Mutating a Helical Minibinder Against a Streptococcal Cytoplasmic Protein

Target, a cytoplasmic protein from Streptococcus: MEIIDNLKLKKDFVGKFFYEQLGQAPRRVNGEAGNYQRHIVNNEKHGVFHIITPALSQTFQFDDELEIDGDCFFLEDTAWNGQDVAPAMNVLAKGFKRVGGNK

Starting binder, 91 residues: NRIRQNLRWLMLNWAEDPKNRELAGKYGDEIIDFLEEYVERKKEERRKKGLSADFLRSLLEDVLKELEEKESKESEVHRIAIDMLKDALGL

In silico complex, binder last:
Amino acid sequence: MEIIDNLKLKKDFVGKFFYEQLGQAPRRVNGEAGNYQRHIVNNEKHGVFHIITPALSQTFQFDDELEIDGDCFFLEDTAWNGQDVAPAMNVLAKGFKRVGGNK
Amino acid sequence: NRIRQNLRWLMLNWAEDPKNRELAGKYGDEIIDFLEEYVERKKEERRKKGLSADFLRSLLEDVLKELEEKESKESEVHRIAIDMLKDALGL
């Protein structure tokens, strides 16, 4: 998955976060169909927000403390729920690593 | 307003740099109001021509190009908006 067409976010802006659960993945990212995952996470800075990745081999538990592994990008929410609710911040990334774990 | 919220997140990302955080605190609403007006106009222009209006990166590229063409005689908010857009676009 190439993410070069998205606006880059600073990793420190996104920060470390705690895992909540998987949400409903978009079918397409940047027009490319694929097997994506939507990770619902939270931190003090942003509250609840979403990170979109390709399907990861790792699984995560509620309250796992993570950070983005590699670059992260702003993803404009293209999956609309039809309720006109203010969207959560959407981040596009290739994966995570555990805070303080074996890197 | 989705455009305004997206611009706010981009501004906060730009404000991760302490120097920019001070500017975001002082001019934040003005910067967002200024940029939203340009983005909405570019979006509407595309819609009238039957073009896609949904790609934020390309809208911001168009806005930056227009703002730079006017740069020499514009306000502090104009200059800050250009800096923010360049940061967001990786320029």
């Amino acid at each position: 998955m190439e993410i070069i067409d998205n606006l880059k976010l600073k990793k420190d802006f996104v920060g470390k976060f705690f895992y909540e659960q998987l949400g409903q993945a978009p079918r397409r990212v940047n027009g490319e169909a694929g097997n994506y995952q939507r990770h619902i996470v939270n931190n003090e800075k942003h509250g609840v927000f979403h990170i979109i990745t390709p399907a990861l081999s790792q699984t995560f538990q509620f309250d796992d403390e993570l950070e983005i592994d590699g670059d992260c990008f702003f993803l404009e929410d293209t999956a609309w729920n039809g309720q006109d609710v203010a969207p959560a911040m959407n981040v596009l990334a290739k994966g995570f690593k555990r805070v303080g774990g074996n890197k | 307003n989705r455009i305004r919220q997206n611009l706010r997140w981009l501004m906060l990302n730009w404000a991760e740099d302490p120097k920019n955080r001070e500017l975001a605190g002082k001019y934040g609403d003005e910067i967002i109001d200024f940029l939203e007006e340009y983005v909405e106009r570019k979006k509407e222009e595309r819609r009238k021509k039957g073009l896609s209006a949904d790609f934020l990166r390309s809208l911001l590229e168009d806005v930056l190009k227009e703002l730079e063409e006017k740069e020499s005689k514009e306000s502090e908010v104009h200059r800050i908006a250009i800096d923010m857009l360049k940061d967001a676009l990786g320029l």

The site consists mostly of loops, where the target's nonpolar L7, L9, F13, F74 and M89 lie among the charged D5, K10, K45, E76 and D77. The binder meets it with helix 1, helped by helices 3 and 4 and the loop before helix 3. All structures and binding effects here are computed, and none has been measured.

Candidate 1 is N13F+L89Y. Binder N13 rests against target L9 and F13 and hydrogen-bonds to the K10 backbone, while binder L89 touches target L7. The predicted effect is strongly negative. No reliable pose emerges, perhaps because the rings fit poorly or the hydrogen bond is missed.

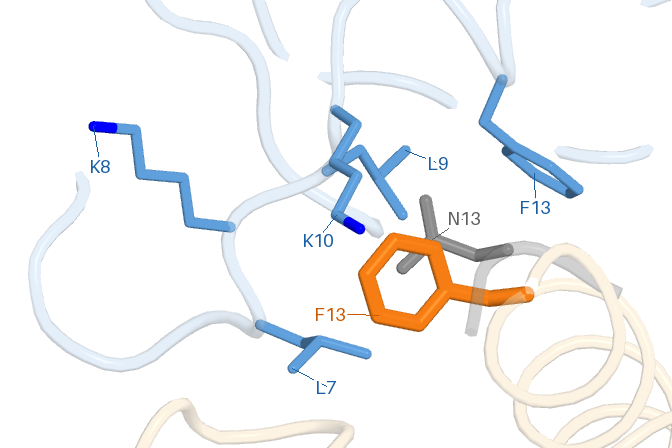
Binder N13F, old side chain gray and new orange, with target L9, K10 and F13 in blue. In every panel, a dashed line is a polar contact in that particular model; the text goes by what most predictions agree on, which may be fewer bonds.

Candidate 2, N6Y+E16N, changes binder N6, which touches target F74, and binder E16, which meets target K10, D12 and F13 and forms a salt bridge with K45. It ranks far worse than the start. The tyrosine adds contacts with target E76 and D77, but these may not repay trading the salt bridge for a hydrogen bond.

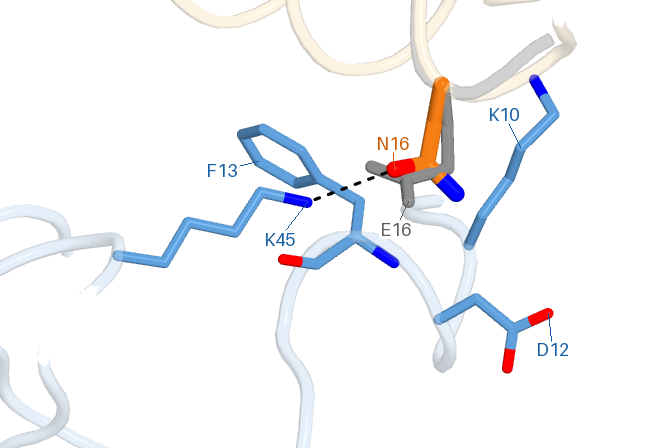
Binder E16N with target K10, D12, F13 and K45.

In candidate 3, W9E+A88M, the original tryptophan covers target F74, A88 and M89, and the binder's alanine grazes target L7 and K8. The calculation disfavors the pair. Methionine reaches target L7, but glutamate leaves the tryptophan's patch for target F13, and binder D87 loses its salt bridge to target K10. Uncovering nonpolar surface is a plausible cost.

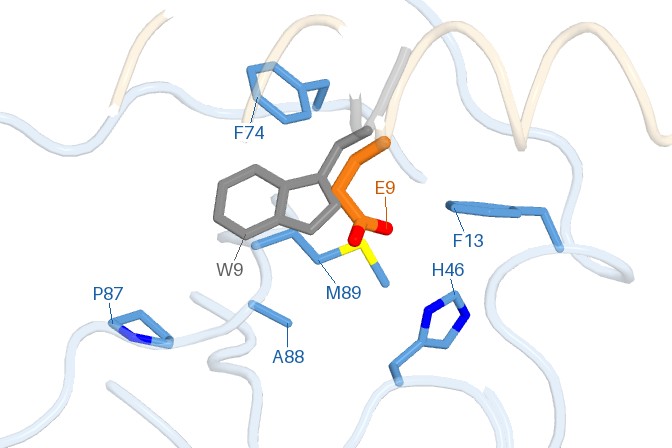
Binder W9E with target F13, F74, A88 and M89.

Candidate 4, E16L+L89I, alters the binder's partners for target K45 and L7. It ranks far below the start, and the complex cannot be placed with confidence. Leucine cannot form a salt bridge, although the branching of isoleucine could also matter.

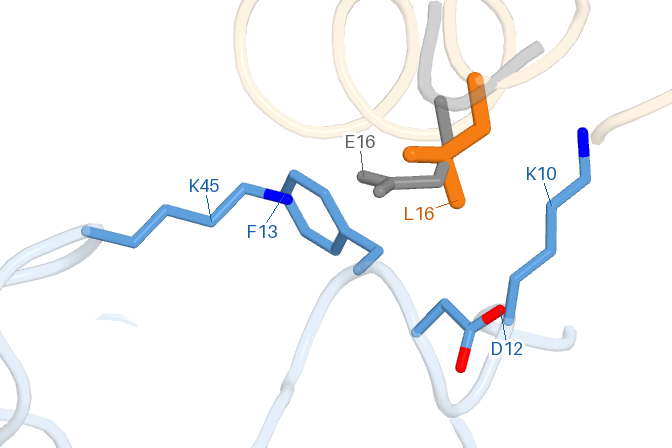
Binder E16L beside target K10, F13 and K45.

Candidate 5, W9M+E16V, replaces the tryptophan on target F74 and the glutamate paired with target K45. The calculation strongly disfavors it. Methionine still touches target F74 and M89, but valine forfeits the K45 bridge, and binder L10 slips off target F74. Nonpolar contact alone appears insufficient.

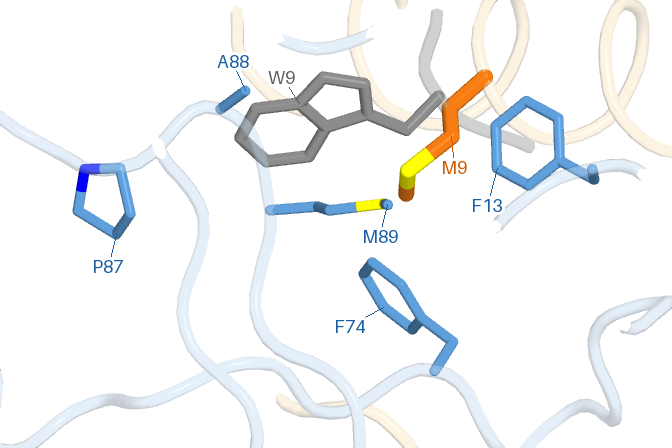
Binder W9M with target F13, F74 and M89.

Candidate 6, N13M+D87H, changes binder residues that hold target K10, the asparagine by its backbone and the aspartate by its charge. The predicted effect is large and negative. With no dependable pose, the cause cannot be assigned to either mutation.

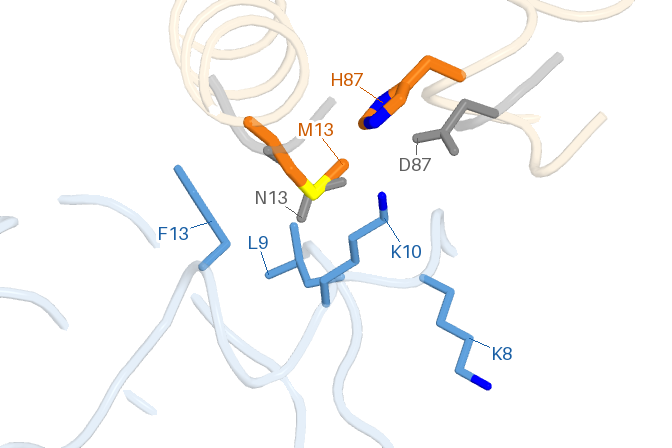
Binder N13M+D87H near target L9, K10 and F13.

Candidate 7 is R2I+R57F. Binder R2 pairs with target D77, and binder R57 lies along target D5 and L7. The design ranks far worse than the start. Isoleucine touches target D77, T78 and P87, and phenylalanine meets target N6 and L7. The lost salt bridge may contribute, as may the departure of binder L56 and L60 from target L7.

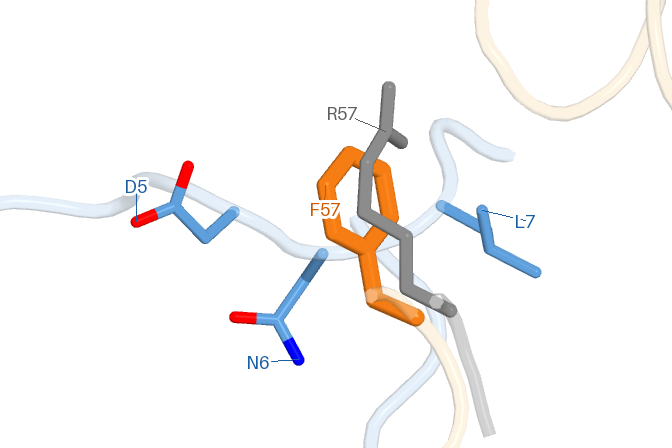
Binder R57F with target D5, N6 and L7.

Candidate 8, D87Q+A88I, replaces the aspartate paired with target K10 and the alanine grazing target L7. It ranks better and becomes the current lead. Glutamine makes no lasting contact, while isoleucine settles against L7, plausibly burying more nonpolar surface. Binder L56 shifts toward target E76, and both it and binder L60 leave L7. Neither those contacts nor the K10 salt bridge therefore seems essential.

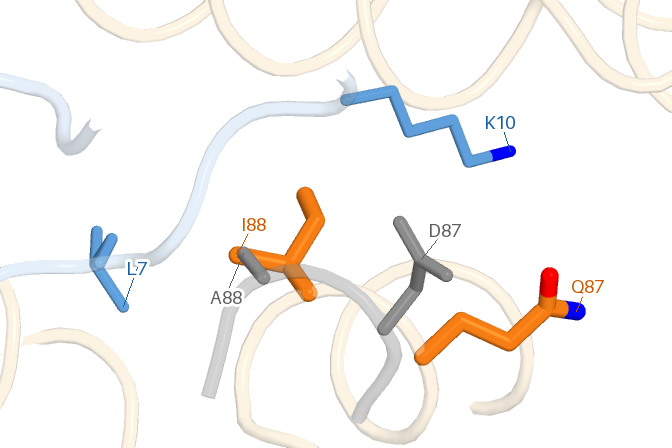
Binder D87Q+A88I with target L7 and K10.

Candidate 9 adds W9R+N13D to this lead, changing the tryptophan over target F74, P87, A88 and M89 and the asparagine bonded to the target's K10 backbone. It is heavily disfavored and yields no trustworthy pose. Placing charges against largely nonpolar surface is a likely penalty.

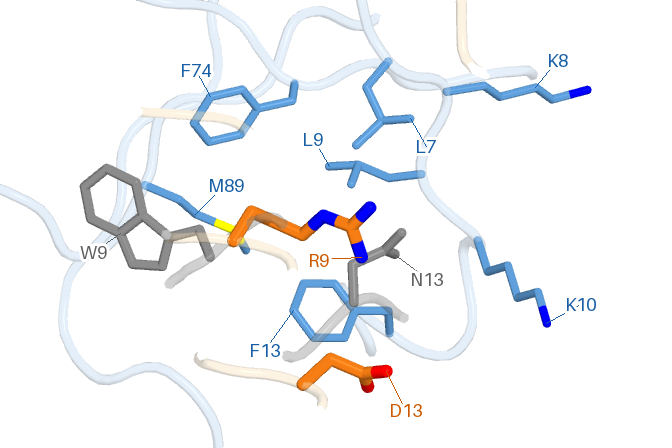
Binder W9R+N13D with target K10, F13, F74 and M89.

Candidate 10 is L56H+I88L. Binder L56 contacts target E76, partly through a backbone hydrogen bond, and binder I88 touches target L7. The predicted effect is positive, making this the current lead, with D87Q retained. Histidine lies against target D5 and N6 and hydrogen-bonds to the latter, while leucine only brushes L7. Target E76 gains a hydrogen bond from binder N6 and a salt bridge from binder K43. This polar network probably outweighs the approach of the binder's like-charged D54 to E76, though neither mutation is tested alone.

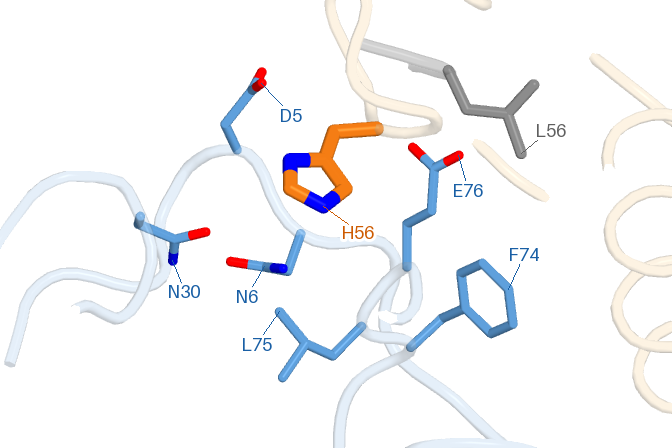
Binder L56H with target D5, N6, F74 and E76.

In candidate 11, L10F+R57S, the leucine spans target L7 and F74, while the arginine lies along target D5, N6 and L7. The result ranks worse than the current lead. Phenylalanine keeps the leucine's partners, but serine holds only D5, and binder H56 loses its hydrogen bond. Serine may be too short to cover this loop.

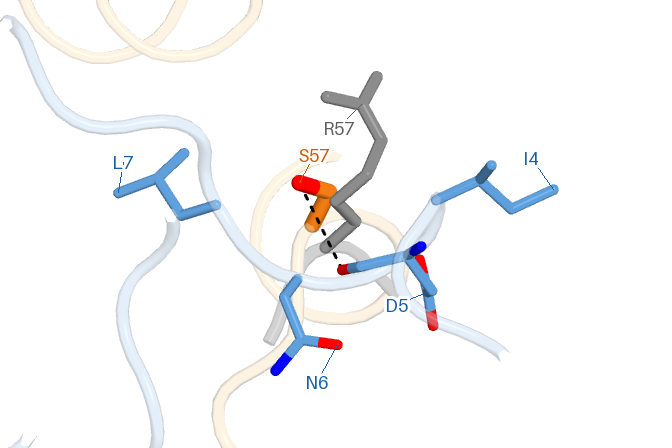
Binder R57S beside target D5, N6 and L7.

Candidate 12, Q5V+E16Y, changes a glutamine with no stable target contact and the glutamate paired with target K45. The predicted effect is negative. Valine skims target P87, and tyrosine hydrogen-bonds to target K45 and the D12 backbone. Neutral bonds again seem a poor substitute for the charge pair.

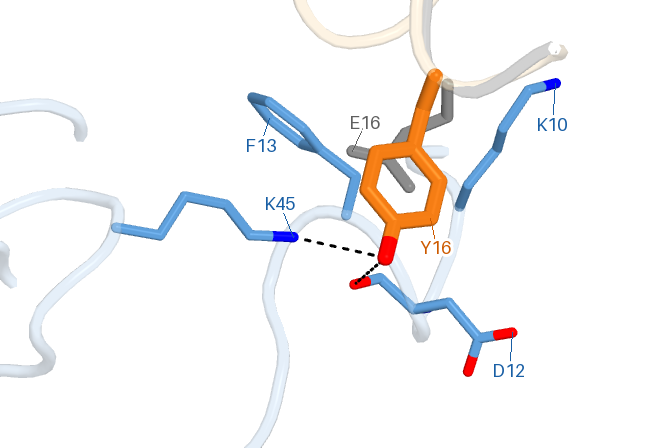
Binder E16Y with target D12, F13 and K45.

Candidate 13, L10Y+R57Y, revisits the leucine on target L7 and F74 and the arginine along target D5 to L7. It ranks far worse. Both tyrosines keep the old partners, and binder Y57 adds a hydrogen bond to the target's K8 backbone, so the contacts do not explain the decline.

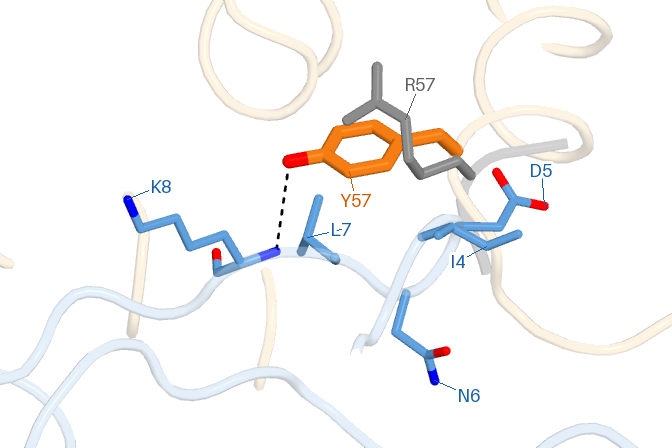
Binder R57Y with target D5, N6, L7 and K8.

Candidate 14, R2Y+K43H, replaces residues that both form salt bridges with target E76 in the current lead. The calculation strongly disfavors it. Tyrosine moves to target T78, histidine finds no steady partner, and binder N6 and H56 lose their existing hydrogen bonds. Positive charge near E76 probably supports the wider network.

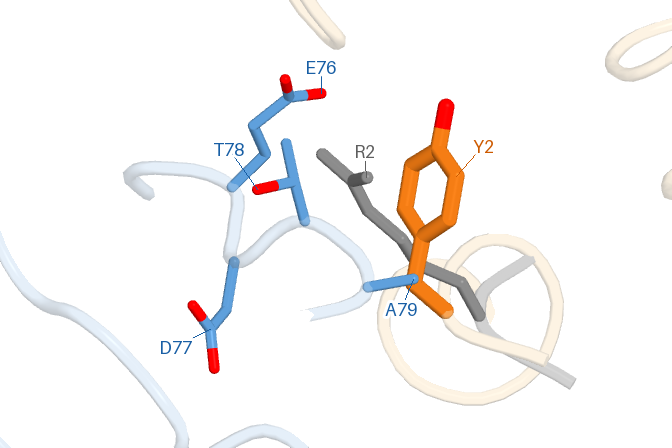
Binder R2Y near target E76, D77 and T78.

Candidate 15 is N13W+F55K. Binder N13 bonds to the target's K10 backbone, and binder F55 rests on target F74 and E76. The predicted effect is strongly negative. Tryptophan spreads over target L7, K8, L9 and F13 without that bond, and lysine turns to target D5. Either lost anchor could be responsible.

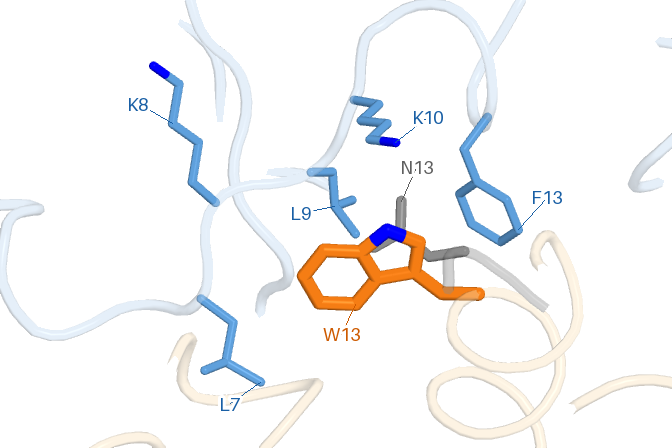
Binder N13W with target L7, K8, L9, K10 and F13.

Candidate 16, N13T+E16I, changes the binder's links to the target's K10 backbone and K45 side chain. It ranks far below the current lead. Both new residues still touch target F13, but those polar links vanish, suggesting that packing cannot replace them.

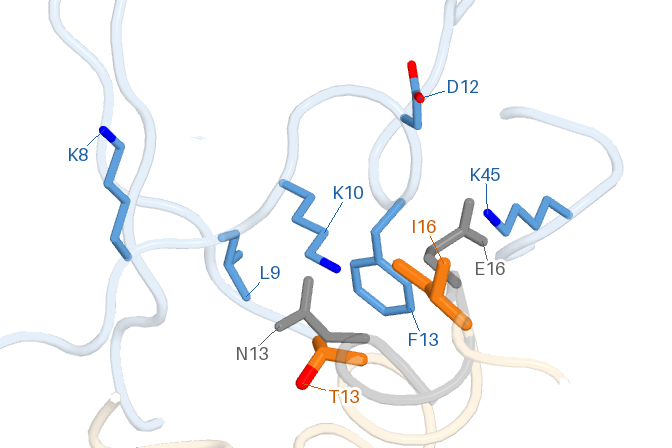
Binder N13T+E16I with target L9, K10, F13 and K45.

The best-ranked design is candidate 10, which differs from the start by L56H+D87Q+A88L: NRIRQNLRWLMLNWAEDPKNRELAGKYGDEIIDFLEEYVERKKEERRKKGLSADFHRSLLEDVLKELEEKESKESEVHRIAIDMLKQLLGL

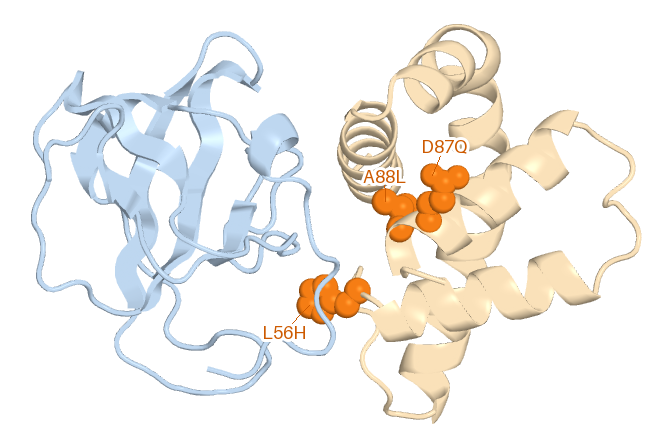
The final complex, with target in pale blue, binder in pale orange and side chains changed from the start as orange spheres.

Because the mutations come in pairs, preferences at single positions remain inferences. The predictions favor a binder whose helix 1 combines nonpolar cover with specific polar links: a large aromatic W9 over target F74 and M89, an aliphatic L10 between target L7 and F74, a small amide N13 at the target's K10 backbone, and an acidic E16 opposite target K45.

Around that core, they favor the binder's positive R2 and K43 beside target E76, its aromatic F55 on target F74, and its hydrogen-bonding H56 and long R57 along the target's D5 to L7 loop. Binder position 87 can do without its charge, and position 88 accepts isoleucine or leucine. The predictions disfavor charge at binder position 9, aromatic rings at 10, 13 or 57, and exchanging the polar links of 2, 13 or 16 for more packing.